# Binder substitutions against a DUF177 domain-containing protein

The target is a DUF177 domain-containing protein from Desulfocapsaceae.

Target sequence: MKIAFGEIGRGKTRYNIQDHSWLAQNAVETVSSLAAEITLQATGEDRVALEGVLKGIVSLDCARCGDPVAYELDEEFLYLVTTREEEISELQEKECSDEECNTLYLKEPVIDVAEILVEQFHLAVPAKVICGADCRGLCPECGGSLNRGECSCKEPEPDSPFAVLRKLKKD

Starting minibinder sequence: SEIEKILEKMSKEVKEIIAILEKIIKMLKELEEIASSKGKSGVINALHIAYKLKYYSRPLENKIIVLKVKVRKQ

Computed backbone of the complex, before any changes:
Amino acid sequence: MKIAFGEIGRGKTRYNIQDHSWLAQNAVETVSSLAAEITLQATGEDRVALEGVLKGIVSLDCARCGDPVAYELDEEFLYLVTTREEEISELQEKECSDEECNTLYLKEPVIDVAEILVEQFHLAVPAKVICGADCRGLCPECGGSLNRGECSCKEPEPDSPFAVLRKLKKD
Amino acid sequence: SEIEKILEKMSKEVKEIIAILEKIIKMLKELEEIASSKGKSGVINALHIAYKLKYYSRPLENKIIVLKVKVRKQ
Repeated sequence: MKIAFGEIGRGKTRYNIQDHSWLAQNAVETVSSLAAEITLQATGEDRVALEGVLKGIVSLDCARCGDPVAYELDEEFLYLVTTREEEISELQEKECSDEECNTLYLKEPVIDVAEILVEQFHLAVPAKVICGADCRGLCPECGGSLNRGECSCKEPEPDSPFAVLRKLKKD
Repeated sequence: SEIEKILEKMSKEVKEIIAILEKIIKMLKELEEIASSKGKSGVINALHIAYKLKYYSRPLENKIIVLKVKVRKQ
């Protein structure tokens, strides 16, 4: 969804985005729910304030075992957008005081809402999750889940140094 | 002094750029760890990180533009 600056009035205009089709080709994550609310307001010539809320539940793969982990996404963001590159430093210093506030320079006076939402999604979702502190991961030989007992590989040989390591881990 | 204040403002912008670069480096190290692991598990995790890396480019560029504009005004 692309919105030209000329379409944005001085009053706040709210857009509710209940589908997540904007993410489908730009992520590998499975979402059970994902909704966004965008509020646009012209704040000057060639200036737009964009407020956003992105909420949902995202399924991430555990970095150790690959099992799905539900991650709750609840992000708020503010962009002060300008097409005048020379104004971005002043805008950042004077009008963008909160750490959640960002300035955004756009070469063209058109806001790509879908691209902003995909960006915020990837900034908010963690790079790595683990399903639990006790996760044992996957068997290195067969790839089966050690948490779910899907490995039938034989135990290490009795004369292996692993016998000593197992004793230390249990202590 | 005005010179010390100007240097302090530039240092702040450089620190913000460094913070983004540190996050990118951490993600690249995670990719390196996945690539060095046995088997082909973690392909989804590698793709996840690759998409994240793609979307860090605009935040980085905007901070560089802020720095560039500040330097030009000096």

All structures and outcomes here are computational predictions, not laboratory measurements.

## Along the binder's third helix

In step 1, introducing K54→H and V69→I into the binder decreases its predicted affinity. H54 loses lysine's marginal contact with target N26, while I69 keeps valine's contacts with target E85, E86 and S89. Elsewhere, binder E30 loses its salt bridge to target K128. Neither substitution can be blamed individually.

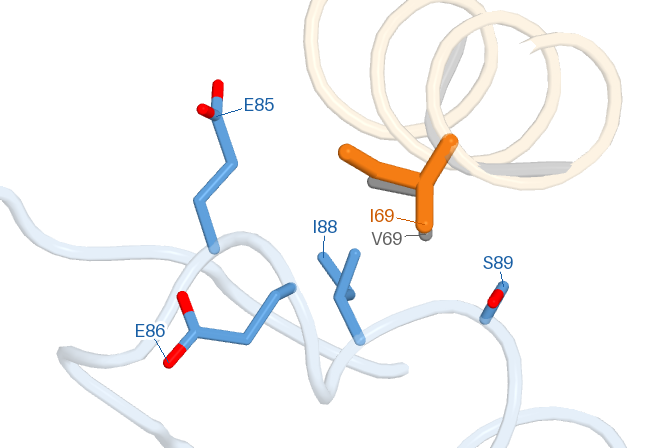
V69→I beside target E85, E86, I88 and S89, with the old side chain gray, the new one orange and target residues blue. In every panel, a dashed line is a polar contact in that particular model; only those that persist from model to model count as bonds in the text.

In step 2, the sequence containing Y51→F and N62→S is predicted to bind more loosely. F51 keeps the ring's contacts with target N26, A27, V28 and H122. The shorter S62 gives up target L104 and a hydrogen bond to the Y105 backbone, bonding to the T103 backbone instead. This weaker hold on the target strand may explain the decline.

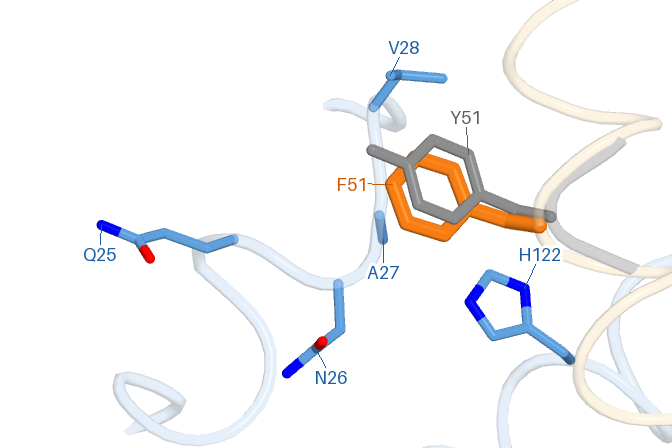
Y51→F with target Q25, N26, A27, V28 and H122.

In step 3, the Y55→F/K70→E variant's computed affinity decreases. Without a hydroxyl, F55 cannot hydrogen-bond to target N26. The charge reversal at binder position 70 removes a salt bridge to target E93, although E70 hydrogen-bonds to S89. Either loss could matter.

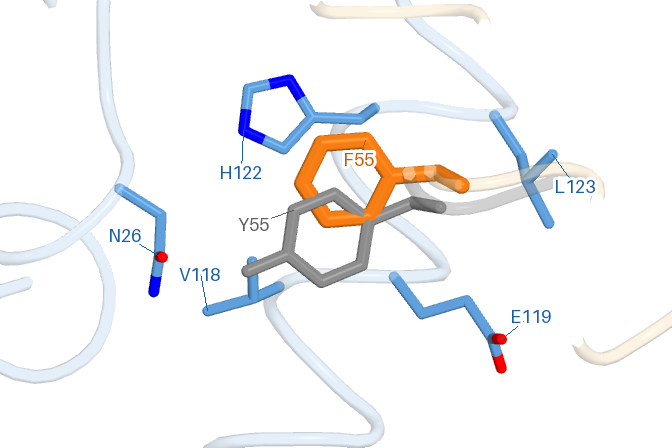
Y55→F with target N26, V118, E119, H122 and L123.

In step 4, introducing I65→F leaves predicted affinity essentially unchanged. The ring meets the same target residues as isoleucine, E85, I88 and Y105, suggesting room for extra bulk but little reward.

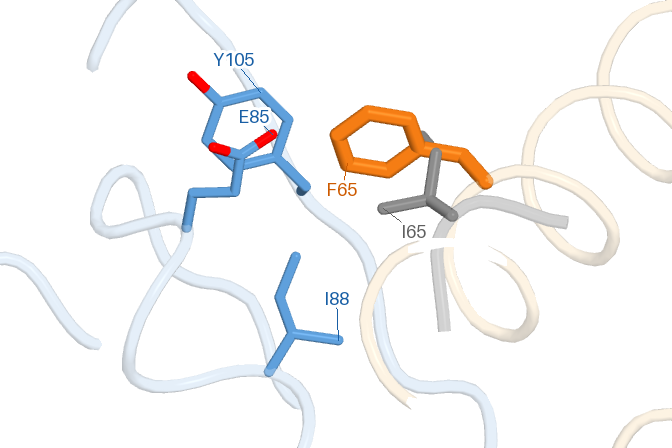
I65→F with target E85, I88 and Y105.

In step 5, the sequence containing I44→L and K63→N is expected to bind more loosely. The binder shifts, and position 44 leaves target D61 to graze N26, A27 and T30. Position 63 only brushes target Q92 before and after. With the whole binder displaced, the cause is unclear.

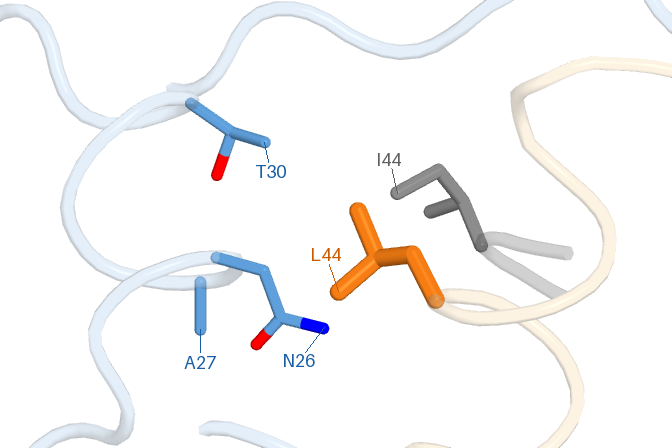
I44→L with target N26, A27 and T30, the old binder superimposed on the new pose.

## The target's E29 loop and L123 helix

In step 6, the H48→R variant's predicted affinity increases. Histidine hydrogen-bonds to target E29 and the P126 backbone. Arginine forms a salt bridge with E29, bonds to the backbones of both P126 and A127, and reaches V28 and L60. Its length and positive charge appear to suit an acid lying near backbone carbonyls. This variant becomes the parent sequence.

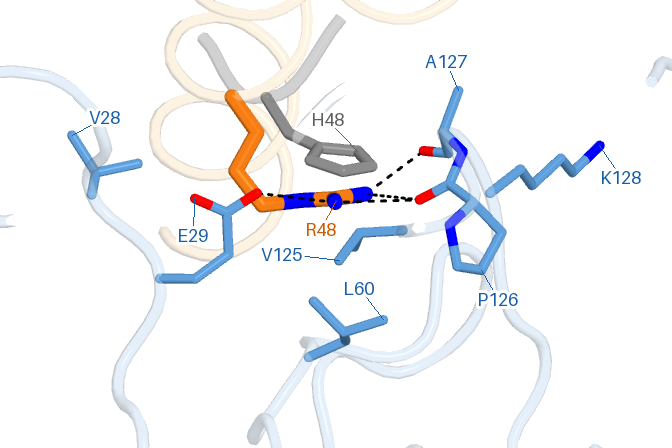
H48→R with target V28, E29, L60 and V125 through K128.

In step 7, introducing Y55→V decreases modelled affinity. Valine touches target E119, H122 and L123 but loses V118 and the hydrogen bond to N26. Both replacements tried here lack that bond, consistent with a role for the tyrosine hydroxyl.

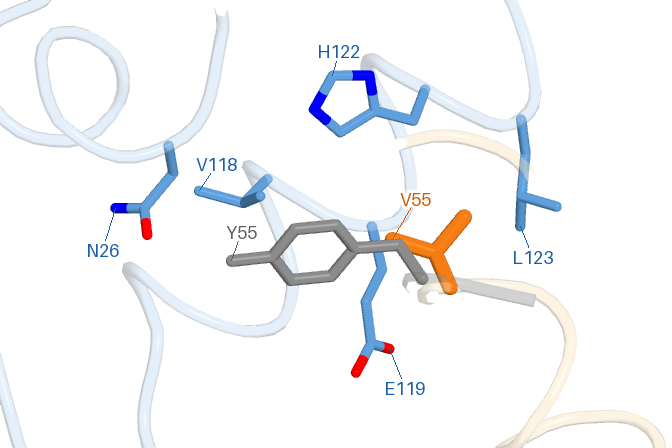
Y55→V with target N26, V118, E119, H122 and L123.

In step 8, the sequence containing Y56→A is predicted to bind more loosely. Tyrosine rests against target L123, whereas alanine makes no lasting contact. Covering this nonpolar side chain probably contributes to the interface.

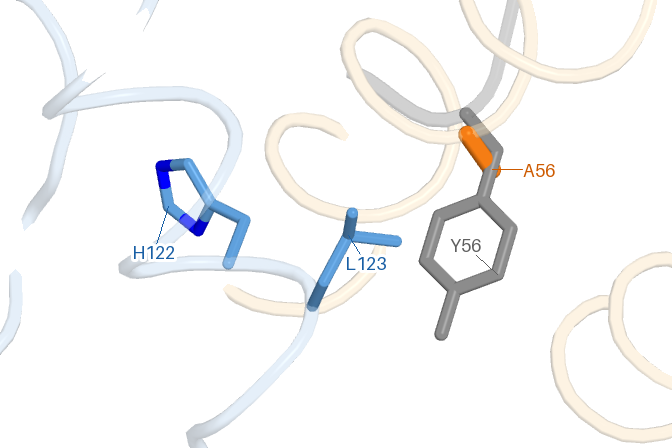
Y56→A with target H122 and L123.

In step 9, the I20→F/Y51→F variant's computed affinity increases. Position 20, on the binder's second helix, previously made no stable contact, but phenylalanine reaches target L123. F51 retains contact with target N26, A27 and V28. Added nonpolar burial by F20 is the likelier explanation, though it is not tested alone. Both substitutions join R48 in the parent sequence.

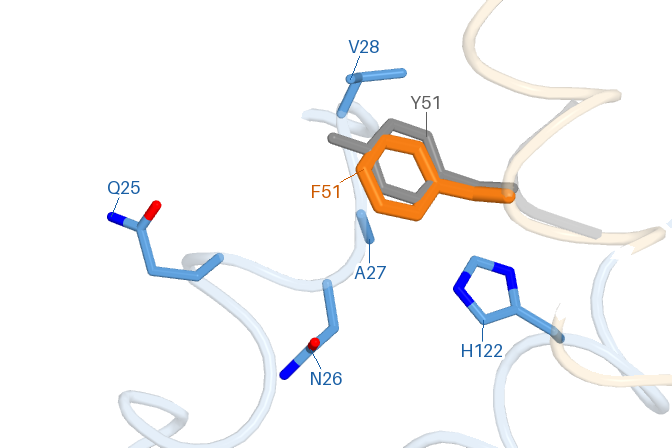
Y51→F with target Q25, N26, A27, V28 and H122.

## Polar contacts and the interface margin

In step 10, introducing K52→R and I65→L sharply decreases predicted affinity. Lysine hydrogen-bonds to the backbones of target H122 and V125, while arginine keeps only the V125 bond. L65 adds contact with target I88 and Y105, but the binder shifts and its R48 loses the salt bridge to target E29. Arginine's broader head may fit poorly, although the substitutions are not separated.

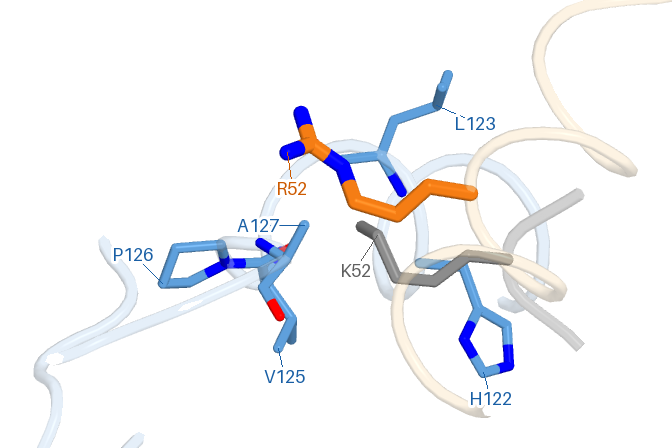
K52→R with target H122, L123, V125, P126 and A127.

In step 11, the sequence containing S41→F is expected to bind much more loosely. Serine only skims target D61, whereas phenylalanine reaches R64, G66 and L138. These added contacts do not explain the large decline.

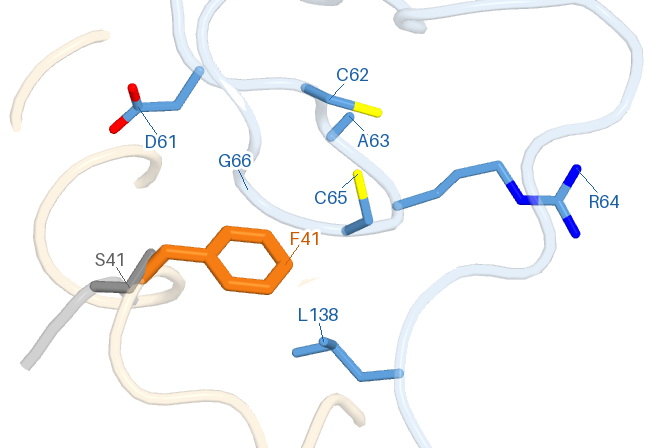
S41→F with target D61 through G66 and L138.

In step 12, the R58→L/I65→R variant's modelled affinity decreases. Leucine forfeits salt bridges to target E115 and E119, along with contact with L104. R65 gains a salt bridge to target E85, which apparently cannot make up for leaving the acidic pair without a partner.

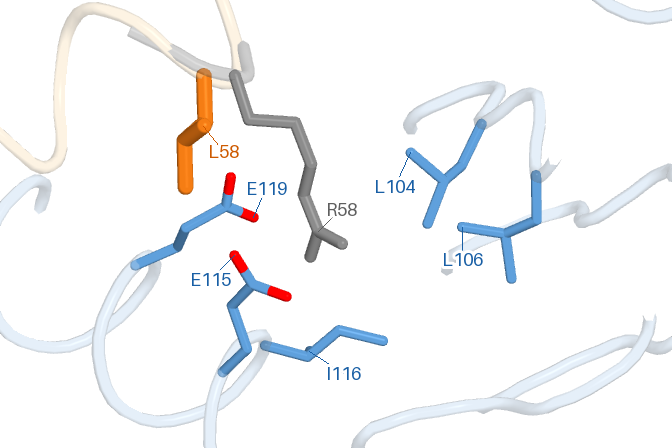
R58→L with target L104, L106, E115, I116 and E119.

In step 13, introducing F20→P and K52→F sharply decreases predicted affinity. P20 loses target L123, and proline may also disturb the binder's helix. F52 has no side-chain donor for the backbones of target H122 and V125, and only grazes H122. Both replacements of K52 accompany large declines, but always with another substitution.

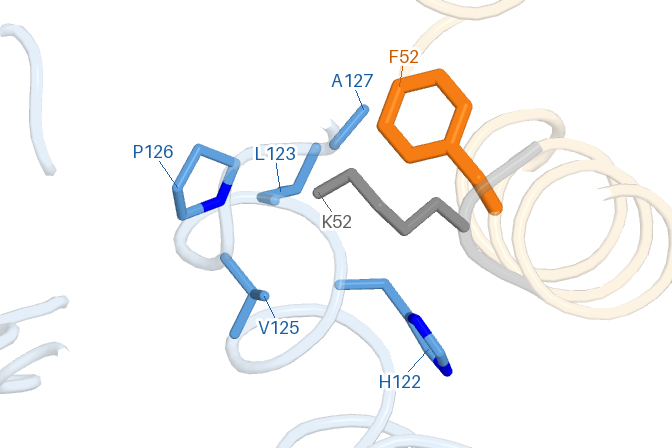
K52→F with target H122, L123, V125, P126 and A127.

## Across the binder's contact face

In step 14, the sequence containing V66→K is predicted to bind about as tightly as the parent sequence. Valine lies against target I88, S89 and Q92. Lysine keeps I88 and hydrogen-bonds to Q92, N102 and T103. Such bonds may merely replace those to water, and the substitution is not retained.

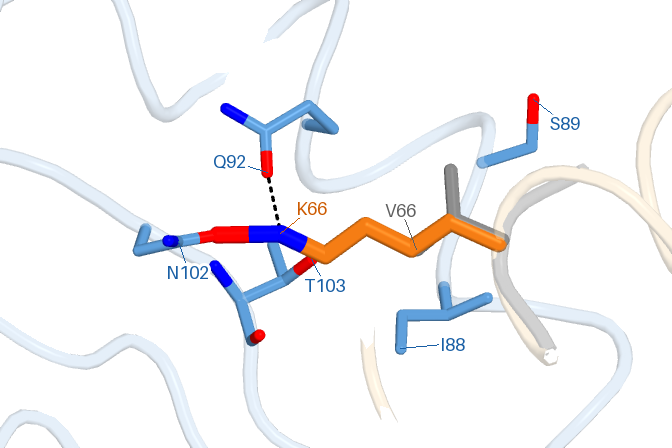
V66→K with target I88, S89, Q92, N102 and T103.

In step 15, the S41→Y/F51→Y variant's computed affinity is roughly maintained. Y41 reaches target G66 and L138, and Y51 keeps phenylalanine's contacts with target N26, A27 and V28. Bulk alone therefore seems not to explain the S41→F result, although the accompanying substitution clouds the comparison. Neither change is kept.

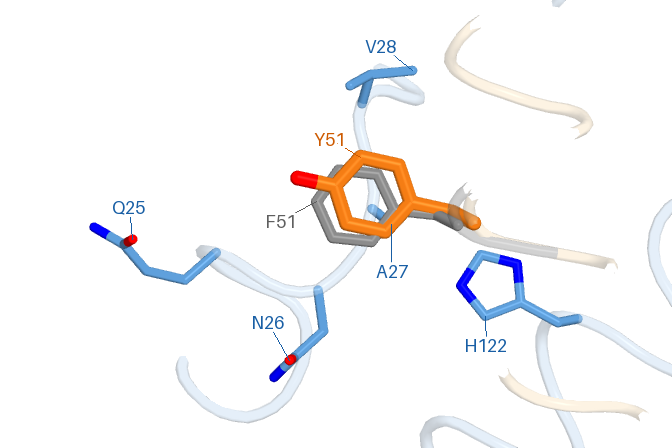
F51→Y with target Q25, N26, A27, V28 and H122.

In step 16, introducing P59→I leaves predicted affinity about the same. Both residues contact target E119 and L123. Isoleucine generally suits a helix better, but brings no evident advantage here, and proline stays.

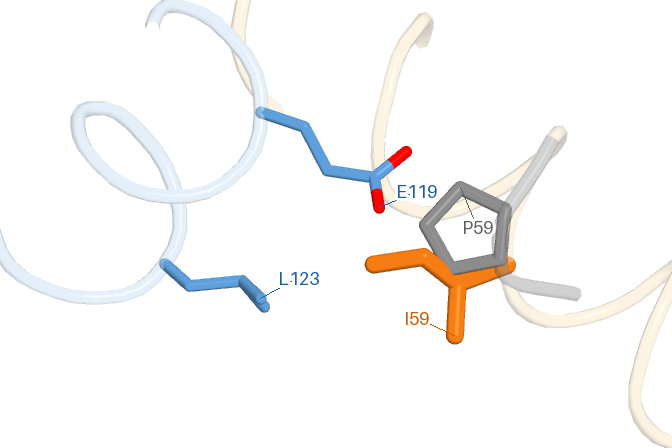
P59→I with target E119 and L123.

In step 17, the sequence containing M27→F and K70→L is predicted to bind much more loosely. In the parent sequence, M27 on the second helix touches target A127, and K70 just reaches target S89. The variant cannot be placed reliably on the target, so its contacts offer no explanation.

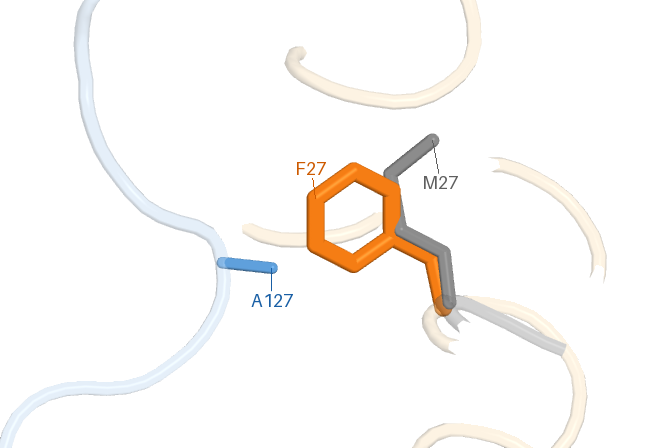
M27→F with target A127, the variant superimposed on the earlier design's pose.

## What the target favors

The best design is the step 9 variant, carrying I20→F, H48→R and Y51→F. Its interface is confidently modelled, and it is predicted to bind more tightly than the starting minibinder.

Final sequence: SEIEKILEKMSKEVKEIIAFLEKIIKMLKELEEIASSKGKSGVINALRIAFKLKYYSRPLENKIIVLKVKVRKQ

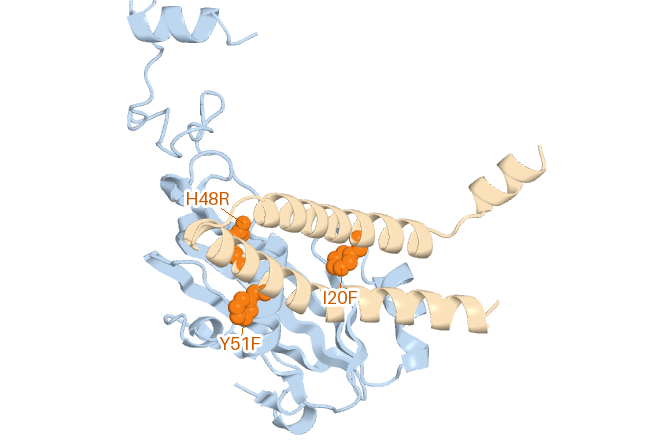
The final complex, with the target pale blue, the binder pale orange and side chains that differ from the start as orange spheres.

The predictions favor a helix presenting positive side chains to the target's acids and exposed backbone. The clearest case is binder R48, which pairs with target E29 and the P126–A127 backbone. Paired substitutions suggest also keeping binder K52 for the target H122 and V125 backbones, R58 for target E115 and E119, and N62 for the strand around target L104.

Aromatic residues appear to carry the neighboring surface: binder Y55 bonds to target N26, Y56 and F20 cover target L123, and either phenylalanine or tyrosine at position 51 lies along target N26–V28. Binder positions 59, 65 and 66 tolerate isoleucine, phenylalanine and lysine, respectively, without predicted gain.

The predictions argue against shrinking binder Y55 or Y56, placing phenylalanine at position 41, or combining M27→F with K70→L, and more tentatively against replacing K52 or R58. Extra contacts alone do not reliably improve predicted affinity.